Mutating a nanobody against a ribosomal subunit interface protein

The target is a ribosomal subunit interface protein from unclassified Candidatus Rokubacteria, possibly just one domain of it: MAAIKIEFRGSGEGRALRARVSAQLTGLVDALEFRPTSVRATFTDENGPKGGNAFRCALEVRLPRRTAVHVEAVSTTPRLAFDGGLAKLERQLARVRDTARALKRRPKKYFVAKRALSP

The starting nanobody and first template, numbered sequentially like the target: QVQLQESGGGLVQPGGSLRLSCAASGSISRIPRFGWYRQAPGKQREQVATILAGGLTKYADSVKGRFTISRDNAKNTVYLQMNSLKPEDTAVYYCNAQDFDDSDGEYDSWGQGTQVTVSS

Predicted starting complex, target first:
């Protein structure tokens, strides 16, 4: 199982939010055909001293022998920033999967890859 | 907790197609994960397909290229399009939602199942 790290910067965390983020990132890892080495979520309160509705969620997935996938979203609450970030992360991971499948279809002298088709 | 009800099962010849539907009792747009599972008599329930809220999908090797999972948030329904059906696909098919309640934590909701029979 990949290591999942969740960090909150600049504001308090809700216990429920941490638990939800952990559960949803675990579900993401379980849905991947390739195994990430780590997943990180970082929440940042981007508001000034007067407060506001700007919260950032950065999500990073590290993959073996590949550039890590990194996405960010800003929204009015940390939960909504996470929801937006997760949607972007899913799309980026799908692109990584599709590129990997295209490369495996090319013949190699001594490499036979099992085909995985994406719907 | 969301309630799920499957439909669309039936008897079909090998090579045929069926589309299963999983109707949810409420909004599915924020439900993180849906899946289709199947169980043949005397066998353990197995995962067939998974779809996440952002659309990422995963399939069991035995169904890749033949089955397609999808979700329609406007209709609160998840689908399994099953093409090129084989006798080995005969099973009761179950819809599953995996969600999170801020008070209760992770929970699974299961439908009652729909029978798919593939025979000549």
């Amino acid at each position: 199982m990949a290591a999942i790290k969740i960090e909150f910067r600049g504001s308090g965390e809700g216990r429920a939010l941490r638990a939800r983020v952990s559960a949803q990132l675990t579900g993401l890892v379980d849905a991947l055909e390739f195994r990430p080495t780590s997943v990180r979520a970082t929440f940042t309160d981007e508001n000034g001293p007067k407060g506001g509705n700007a919260f950032r969620c950065a999500l990073e997935v590290r993959l073996p022998r590949r550039t890590a996938v990194h996405v960010e979203a800003v929204s009015t609450t940390p939960r909504l920033a996470f929801d937006g970030g997760l949607a972007k992360l899913e799309r980026q991971l799908a692109r990584v999967r599709d590129t990997a499948r295209a490369l495996k279809r090319r013949p190699k002298k001594y490499f036979v890859a099992k085909r995985a088709l994406s719907p | 907790q969301v309630q799920l009800q499957e439909s669309g099962g039936g008897l079909v010849q090998p090579g045929g197609s069926l589309r299963l539907s999983c109707a949810a009792s409420g909004s599915i747009s924020r439900i993180p994960r849906f899946g289709w599972y199947r169980q043949a008599p005397g066998k353990q329930r197995e995962q067939v397909a998974t779809i996440l809220a952002g659309g990422l999908t995963k399939y069991a090797d035995s169904v890749k290229g033949r089955f397609t999972i999808s979700r329609d948030n406007a209709k609160n329904t998840v689908y399994l399009q099953m093409n090129s059906l084989k006798p080995e696909d005969t099973a009761v098919y179950y819809c599953n939602a995996q969600d999170f309640d801020d008070s209760d934590g992770e929970y699974d909701s299961w439908g009652q199942g729909t029978q798919v029979t593939v025979s000549s």

All structures and outcomes here come from computed predictions, not measurements.

1. Binder Leu56 packs against target Glu90 and Ala94, and binder Glu106 against target Ala23. Is Leu56→Thr + Glu106→Gly an upgrade over the template? No, it is a large predicted downgrade. The candidate has no reliable pose. Both side chains shrink, so lost packing at either site could be responsible.

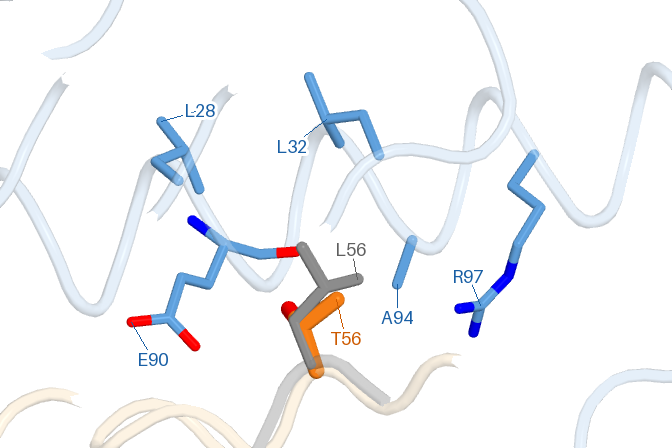
Leu56→Thr on the template's pose near target Glu90 and Ala94, with the old side chain gray, the new one orange and target residues blue. Throughout, dashed lines are the polar contacts of just the one model drawn; the text goes by what most predictions agree on, which may be fewer bonds.

2. Binder Arg30 forms a salt bridge with target Asp83 but lies near the like-charged Arg79, while binder Arg33 grazes target Gly27 and Asp30. What is the predicted effect of Arg30→Lys + Arg33→Lys on binding? Positive, and this becomes the template. Both lysines touch only lightly, but the pose shifts and binder Lys58 gains packing and a hydrogen bond at target Leu32. Relieving the repulsion may outweigh losing the salt bridge.

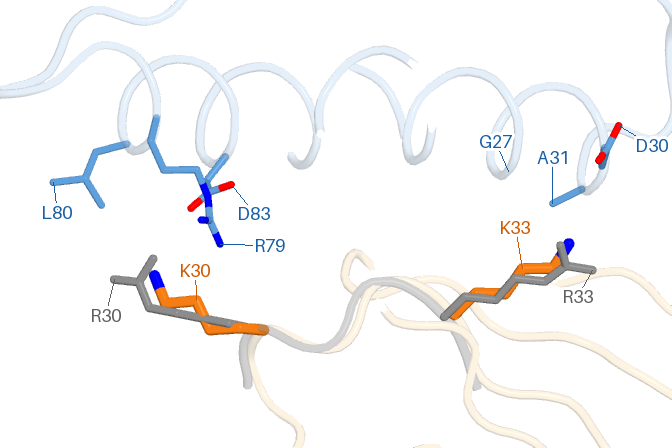
Arg30→Lys + Arg33→Lys near target Gly27, Asp30, Arg79 and Asp83.

3. Binder Lys33 brushes the target, whereas Lys58 hydrogen-bonds to the backbone of target Asp30 and Leu32. Should you prioritize Lys33→Arg + Lys58→Asn? No, predicted binding falls sharply. No convincing pose emerges. Asparagine may be too short for those bonds in this template, but the return of arginine could also matter.

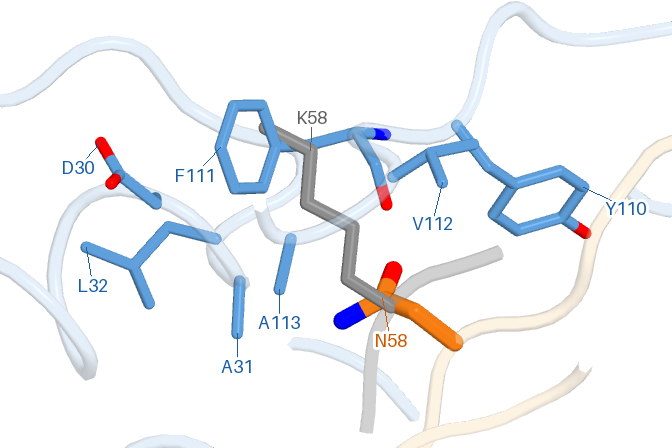
Lys58→Asn near target Asp30, Ala31 and Leu32.

4. In the binder's CDR2 loop, Thr50 just reaches target Ala31, and Ala53 just reaches target Glu90. What affinity change is expected for Thr50→Arg + Ala53→Arg? A large decrease. The complex cannot be placed with confidence. Two long, charged side chains replace small ones, and at least one may not fit here.

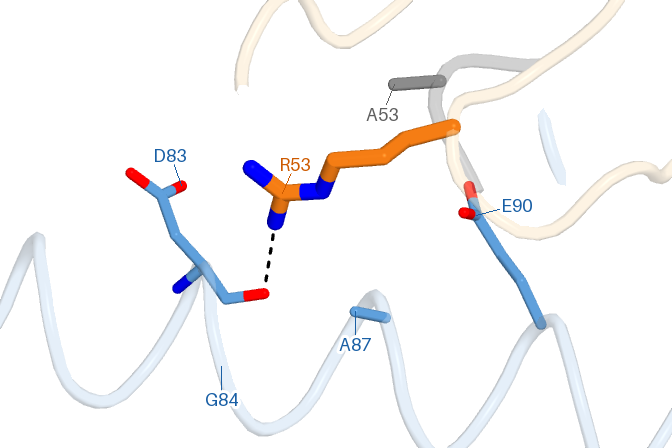
Ala53→Arg near target Asp83, Ala87 and Glu90.

5. In CDR3, binder Phe100 packs on target Ala19, Arg20 and Ala23, the last shared with binder Glu106. Is Phe100→Tyr + Glu106→Leu better, worse or the same? Worse, by prediction. Both new residues keep the old contacts, but the pose moves, parting binder Lys58 from target Leu32 and binder Asp102 from target Ala16. The cost may lie in those losses elsewhere.

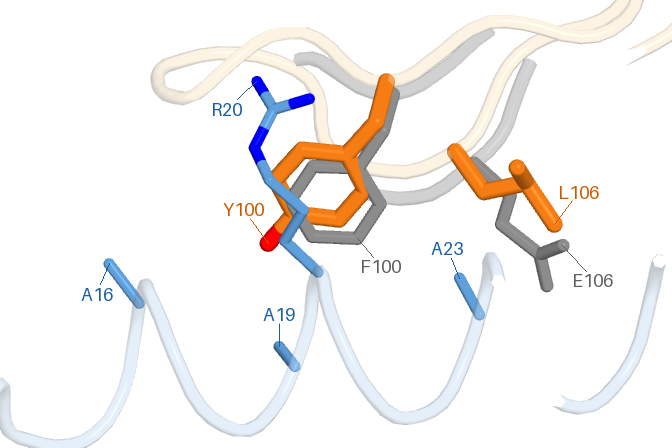
Phe100→Tyr + Glu106→Leu near target Ala19, Arg20 and Ala23.

6. Binder Leu56 packs on target Glu90 and Ala94, with a backbone hydrogen bond to Glu90, while binder Tyr59 has no lasting contact. Is Leu56→Phe + Tyr59→Phe an upgrade? No, it is a steep predicted downgrade. Phe56 reaches target Ala31, Leu32, Leu93, Ala94 and Arg97 but leaves Glu90, and Phe59 stays clear. Binder Leu52 and Lys58 also lose contacts, suggesting that the bulky ring displaces the loop.

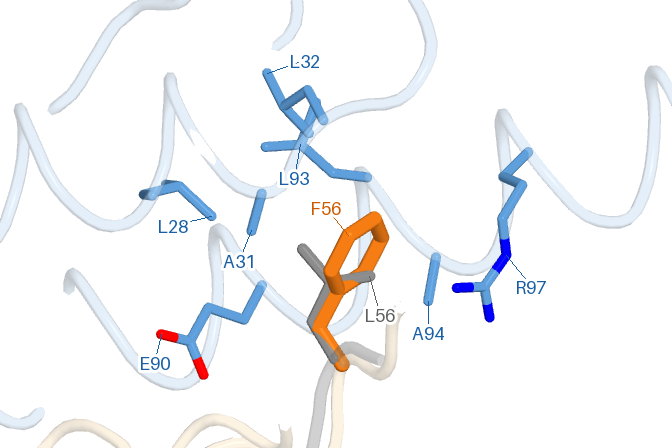
Leu56→Phe near target Leu32, Glu90, Leu93 and Ala94.

7. Binder Ala53 grazes target Glu90, to which binder Gly54 makes a backbone hydrogen bond. What does Ala53→Arg + Gly54→Gln do to predicted binding? The effect is positive, and the pair enters the template. Gln54 keeps that bond, packs on target Ala87 and Glu90, and hydrogen-bonds to Arg91, which may help. Arg53 hardly touches. Its acceptance here casts suspicion on Thr50→Arg in candidate 4, although its neighbors differ.

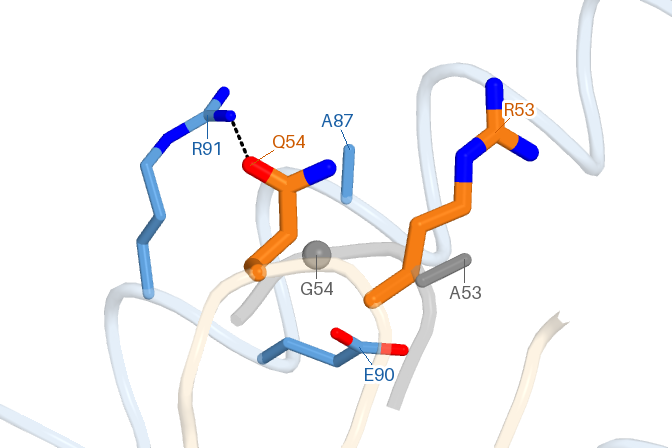
Ala53→Arg + Gly54→Gln near target Ala87, Glu90 and Arg91.

8. Binder Ser29 and Gly105 make no steady contact, and Thr57 skims target Ala31, Glu33 and Arg97. Is Ser29→Ala + Thr57→Ser + Gly105→Arg worth prioritizing? Yes, predicted binding rises, and all three are carried forward. None adds a contact itself, but binder Phe100 now packs on target Gln24, and binder Asp104 on target Ala16 and Arg20. CDR3 may be better seated, although binder Lys33 and Lys58 lose some contacts.

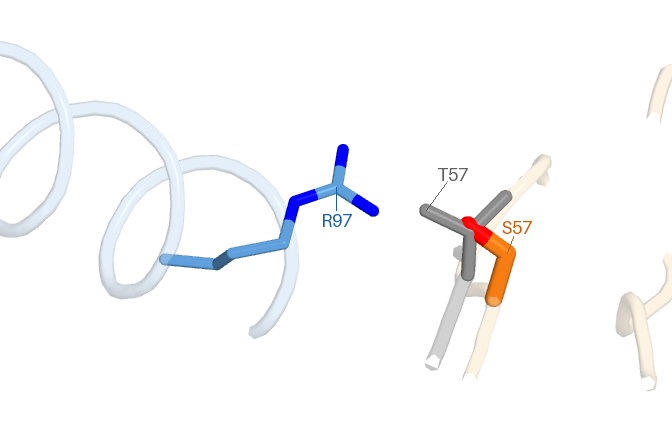
Thr57→Ser near target Arg97.

9. Binder Phe34 has no regular contact, and Glu106 now only brushes target Ala23. How is affinity expected to change with Phe34→Met + Glu106→Met? It increases, giving a new template. Neither methionine engages the target steadily. Binder Gly55 gains a backbone hydrogen bond to target Arg97, while binder Gln54 and Lys58 lose hydrogen bonds. These trades do not clearly explain the gain.

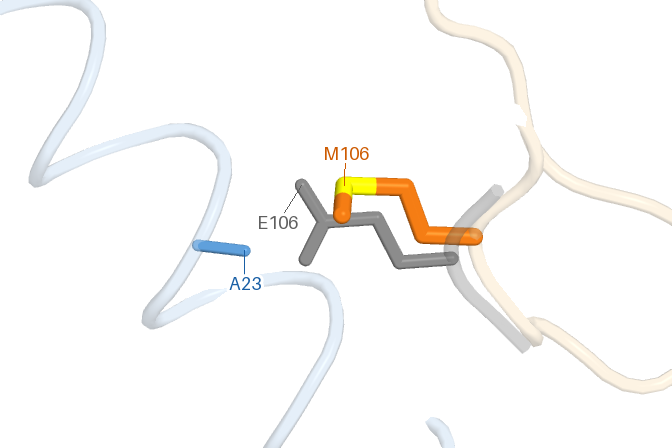
Glu106→Met near target Ala23.

10. Binder Leu52 rests against target Leu28, Ala31 and Glu90, and binder Phe100 against target Arg20 and Gln24. Does Leu52→Tyr + Phe100→Leu come out better, worse or the same? Far worse in the prediction. No dependable pose is found. Tyrosine may crowd its largely nonpolar site, or leucine may cover less than the ring it replaces.

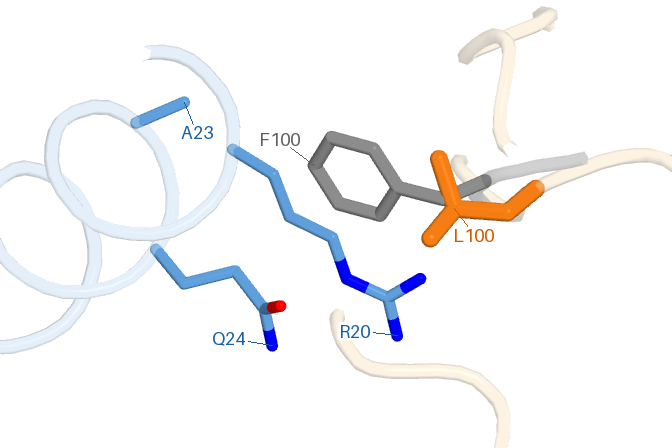
Phe100→Leu on the template's pose near target Arg20, Ala23 and Gln24.

11. Alongside binder Leu52, Leu56 now packs on target Glu90, Leu93 and Ala94. Is Leu52→His + Leu56→Thr an upgrade? No, the predicted downgrade is large. The binding arrangement becomes uncertain. Both replacements are more polar, which probably suits a surface of leucines and alanines poorly.

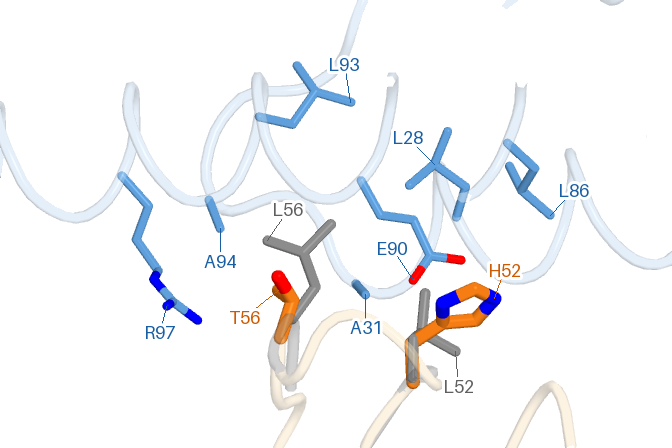
Leu52→His + Leu56→Thr on the template's pose near target Leu28, Ala31, Leu93 and Ala94.

12. Binder Gln54 packs on target Ala87, Glu90 and Arg91, Ser57 grazes target Ala31 and Arg97, and Lys58 lies against target Asp30. What is the modelled effect of Gln54→Phe + Ser57→Thr + Lys58→Asp? Strongly negative. No pose is trustworthy. Threonine served at 57 earlier, so likelier causes are the ring's bulk or repulsion between the two aspartates.

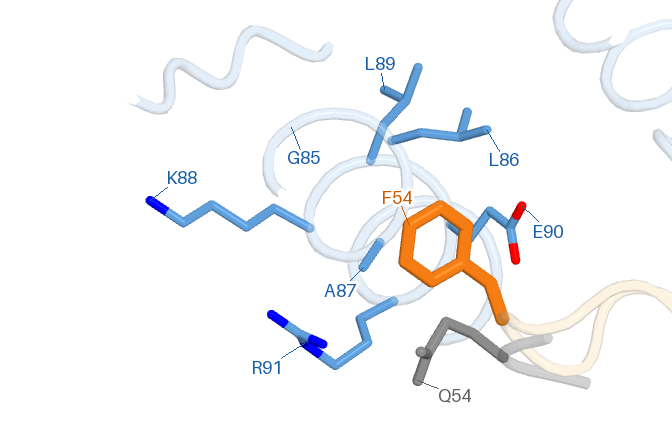
Gln54→Phe on the template's pose near target Ala87, Glu90 and Arg91.

13. Binder Asp104 forms salt bridges with target Arg20 and Arg79, and Leu52 covers target Leu28 and Ala31. Should Leu52→His + Asp104→Leu be a priority? No, expected binding drops steeply. The binder finds no clear placement. Leucine cannot pair with the arginines, but His52 also appeared in candidate 11, so either mutation could be the cause.

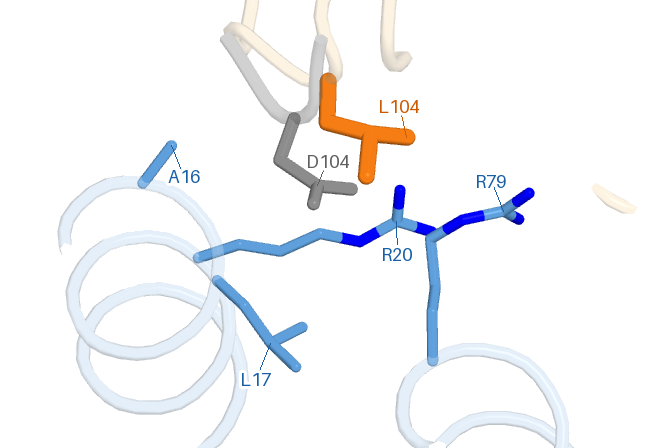
Asp104→Leu on the template's pose near target Arg20 and Arg79.

14. Binder Gly55 makes a backbone hydrogen bond to target Arg97, and Asp104 bridges target Arg20 and Arg79. What affinity change is expected from Gly55→Val + Asp104→Tyr? A large decrease. Val55 keeps its bond and packs on target Glu90, while Tyr104 packs on target Ala16, Ala19 and Arg20 without salt bridges. The pose shifts, and a new salt bridge from binder Arg53 to target Glu90 apparently cannot compensate.

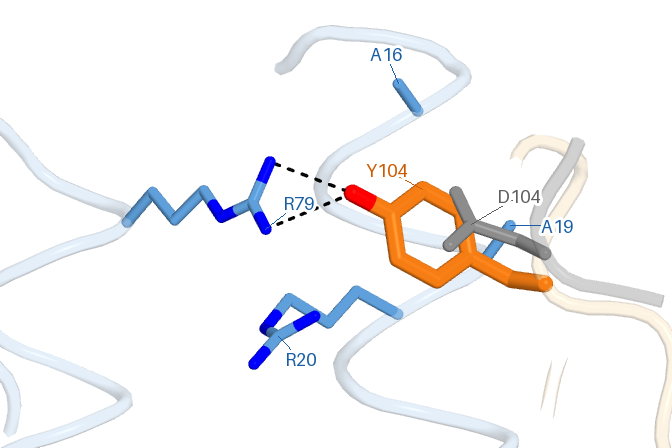
Asp104→Tyr, with the old binder laid onto the new pose, near target Ala16, Arg20 and Arg79.

15. Binder Leu52 packs on target Leu28, Ala31 and Glu90, and Arg53 now has a backbone hydrogen bond to that glutamate. Is Leu52→Ile + Arg53→His better, worse or the same? It is predicted to be much worse. The pose is left in doubt. Isoleucine is just as nonpolar but branches nearer the backbone, so shape may matter at 52, unless the histidine is responsible.

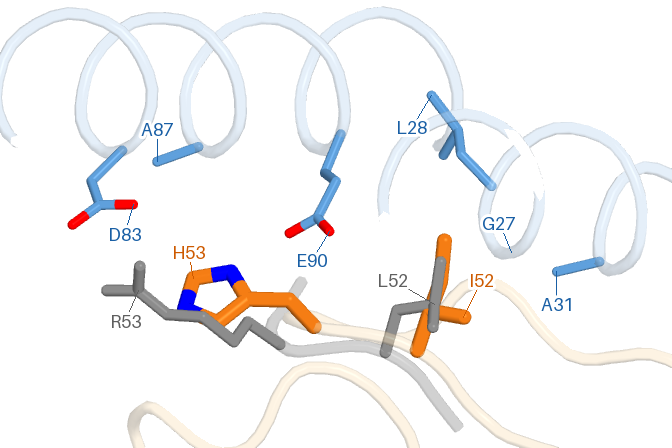
Leu52→Ile + Arg53→His near target Leu28, Ala31 and Glu90.

16. Binder Gln54 touches target Ala87, Glu90 and Arg91, and Lys58 packs on target Asp30. Is Gln54→Ala + Lys58→Asn an upgrade? No, it is a predicted sideways move, and the template stands. Ala54 loses Ala87 but keeps the other packing and the backbone bond to Glu90, and Asn58 still meets Asp30. Neither long side chain seems essential in this template.

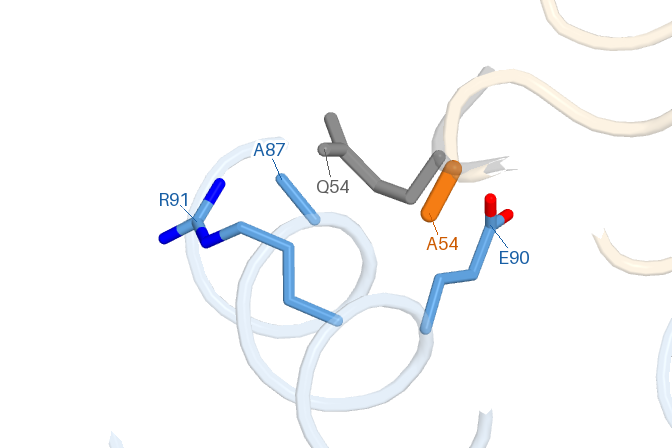
Gln54→Ala near target Ala87, Glu90 and Arg91.

The best design is candidate 9, which has a confident modelled interface and is predicted to bind far better than the start: QVQLQESGGGLVQPGGSLRLSCAASGSIAKIPKMGWYRQAPGKQREQVATILRQGLSKYADSVKGRFTISRDNAKNTVYLQMNSLKPEDTAVYYCNAQDFDDSDRMYDSWGQGTQVTVSS

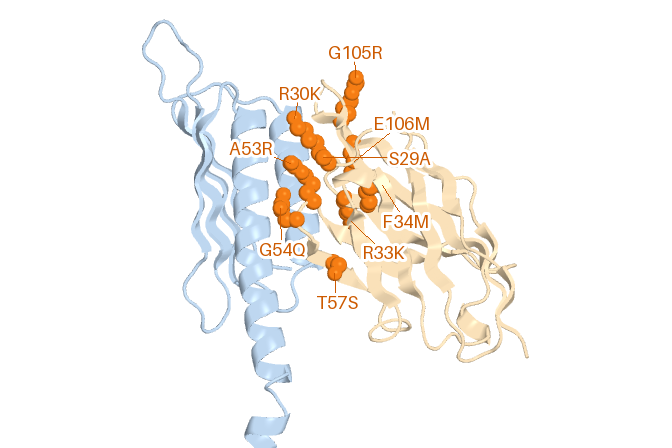
The final complex, with the target pale blue, the binder pale orange and side chains that differ from the start as orange spheres.

The predictions favor a binder that grips the target's helices with CDR2 and CDR3. In CDR2, they favor leucines at 52 and 56 against target Leu28, Ala31, Leu93 and Ala94, with the backbone of binder residues 53 to 55 bonding to target Glu90 and Arg97. Glutamine or alanine serves at binder position 54, and lysine or asparagine at 58. Elsewhere, they favor binder Phe100 against target Arg20 and Gln24, binder Pro32 against that same glutamine, and an acidic side chain at 104 paired with target Arg20 and Arg79.

They disfavor candidates that replace either leucine, put a ring at 54 or an acid at 58, or remove the charge at 104. Since every mutation was tested in combination, these preferences for individual positions remain inferences.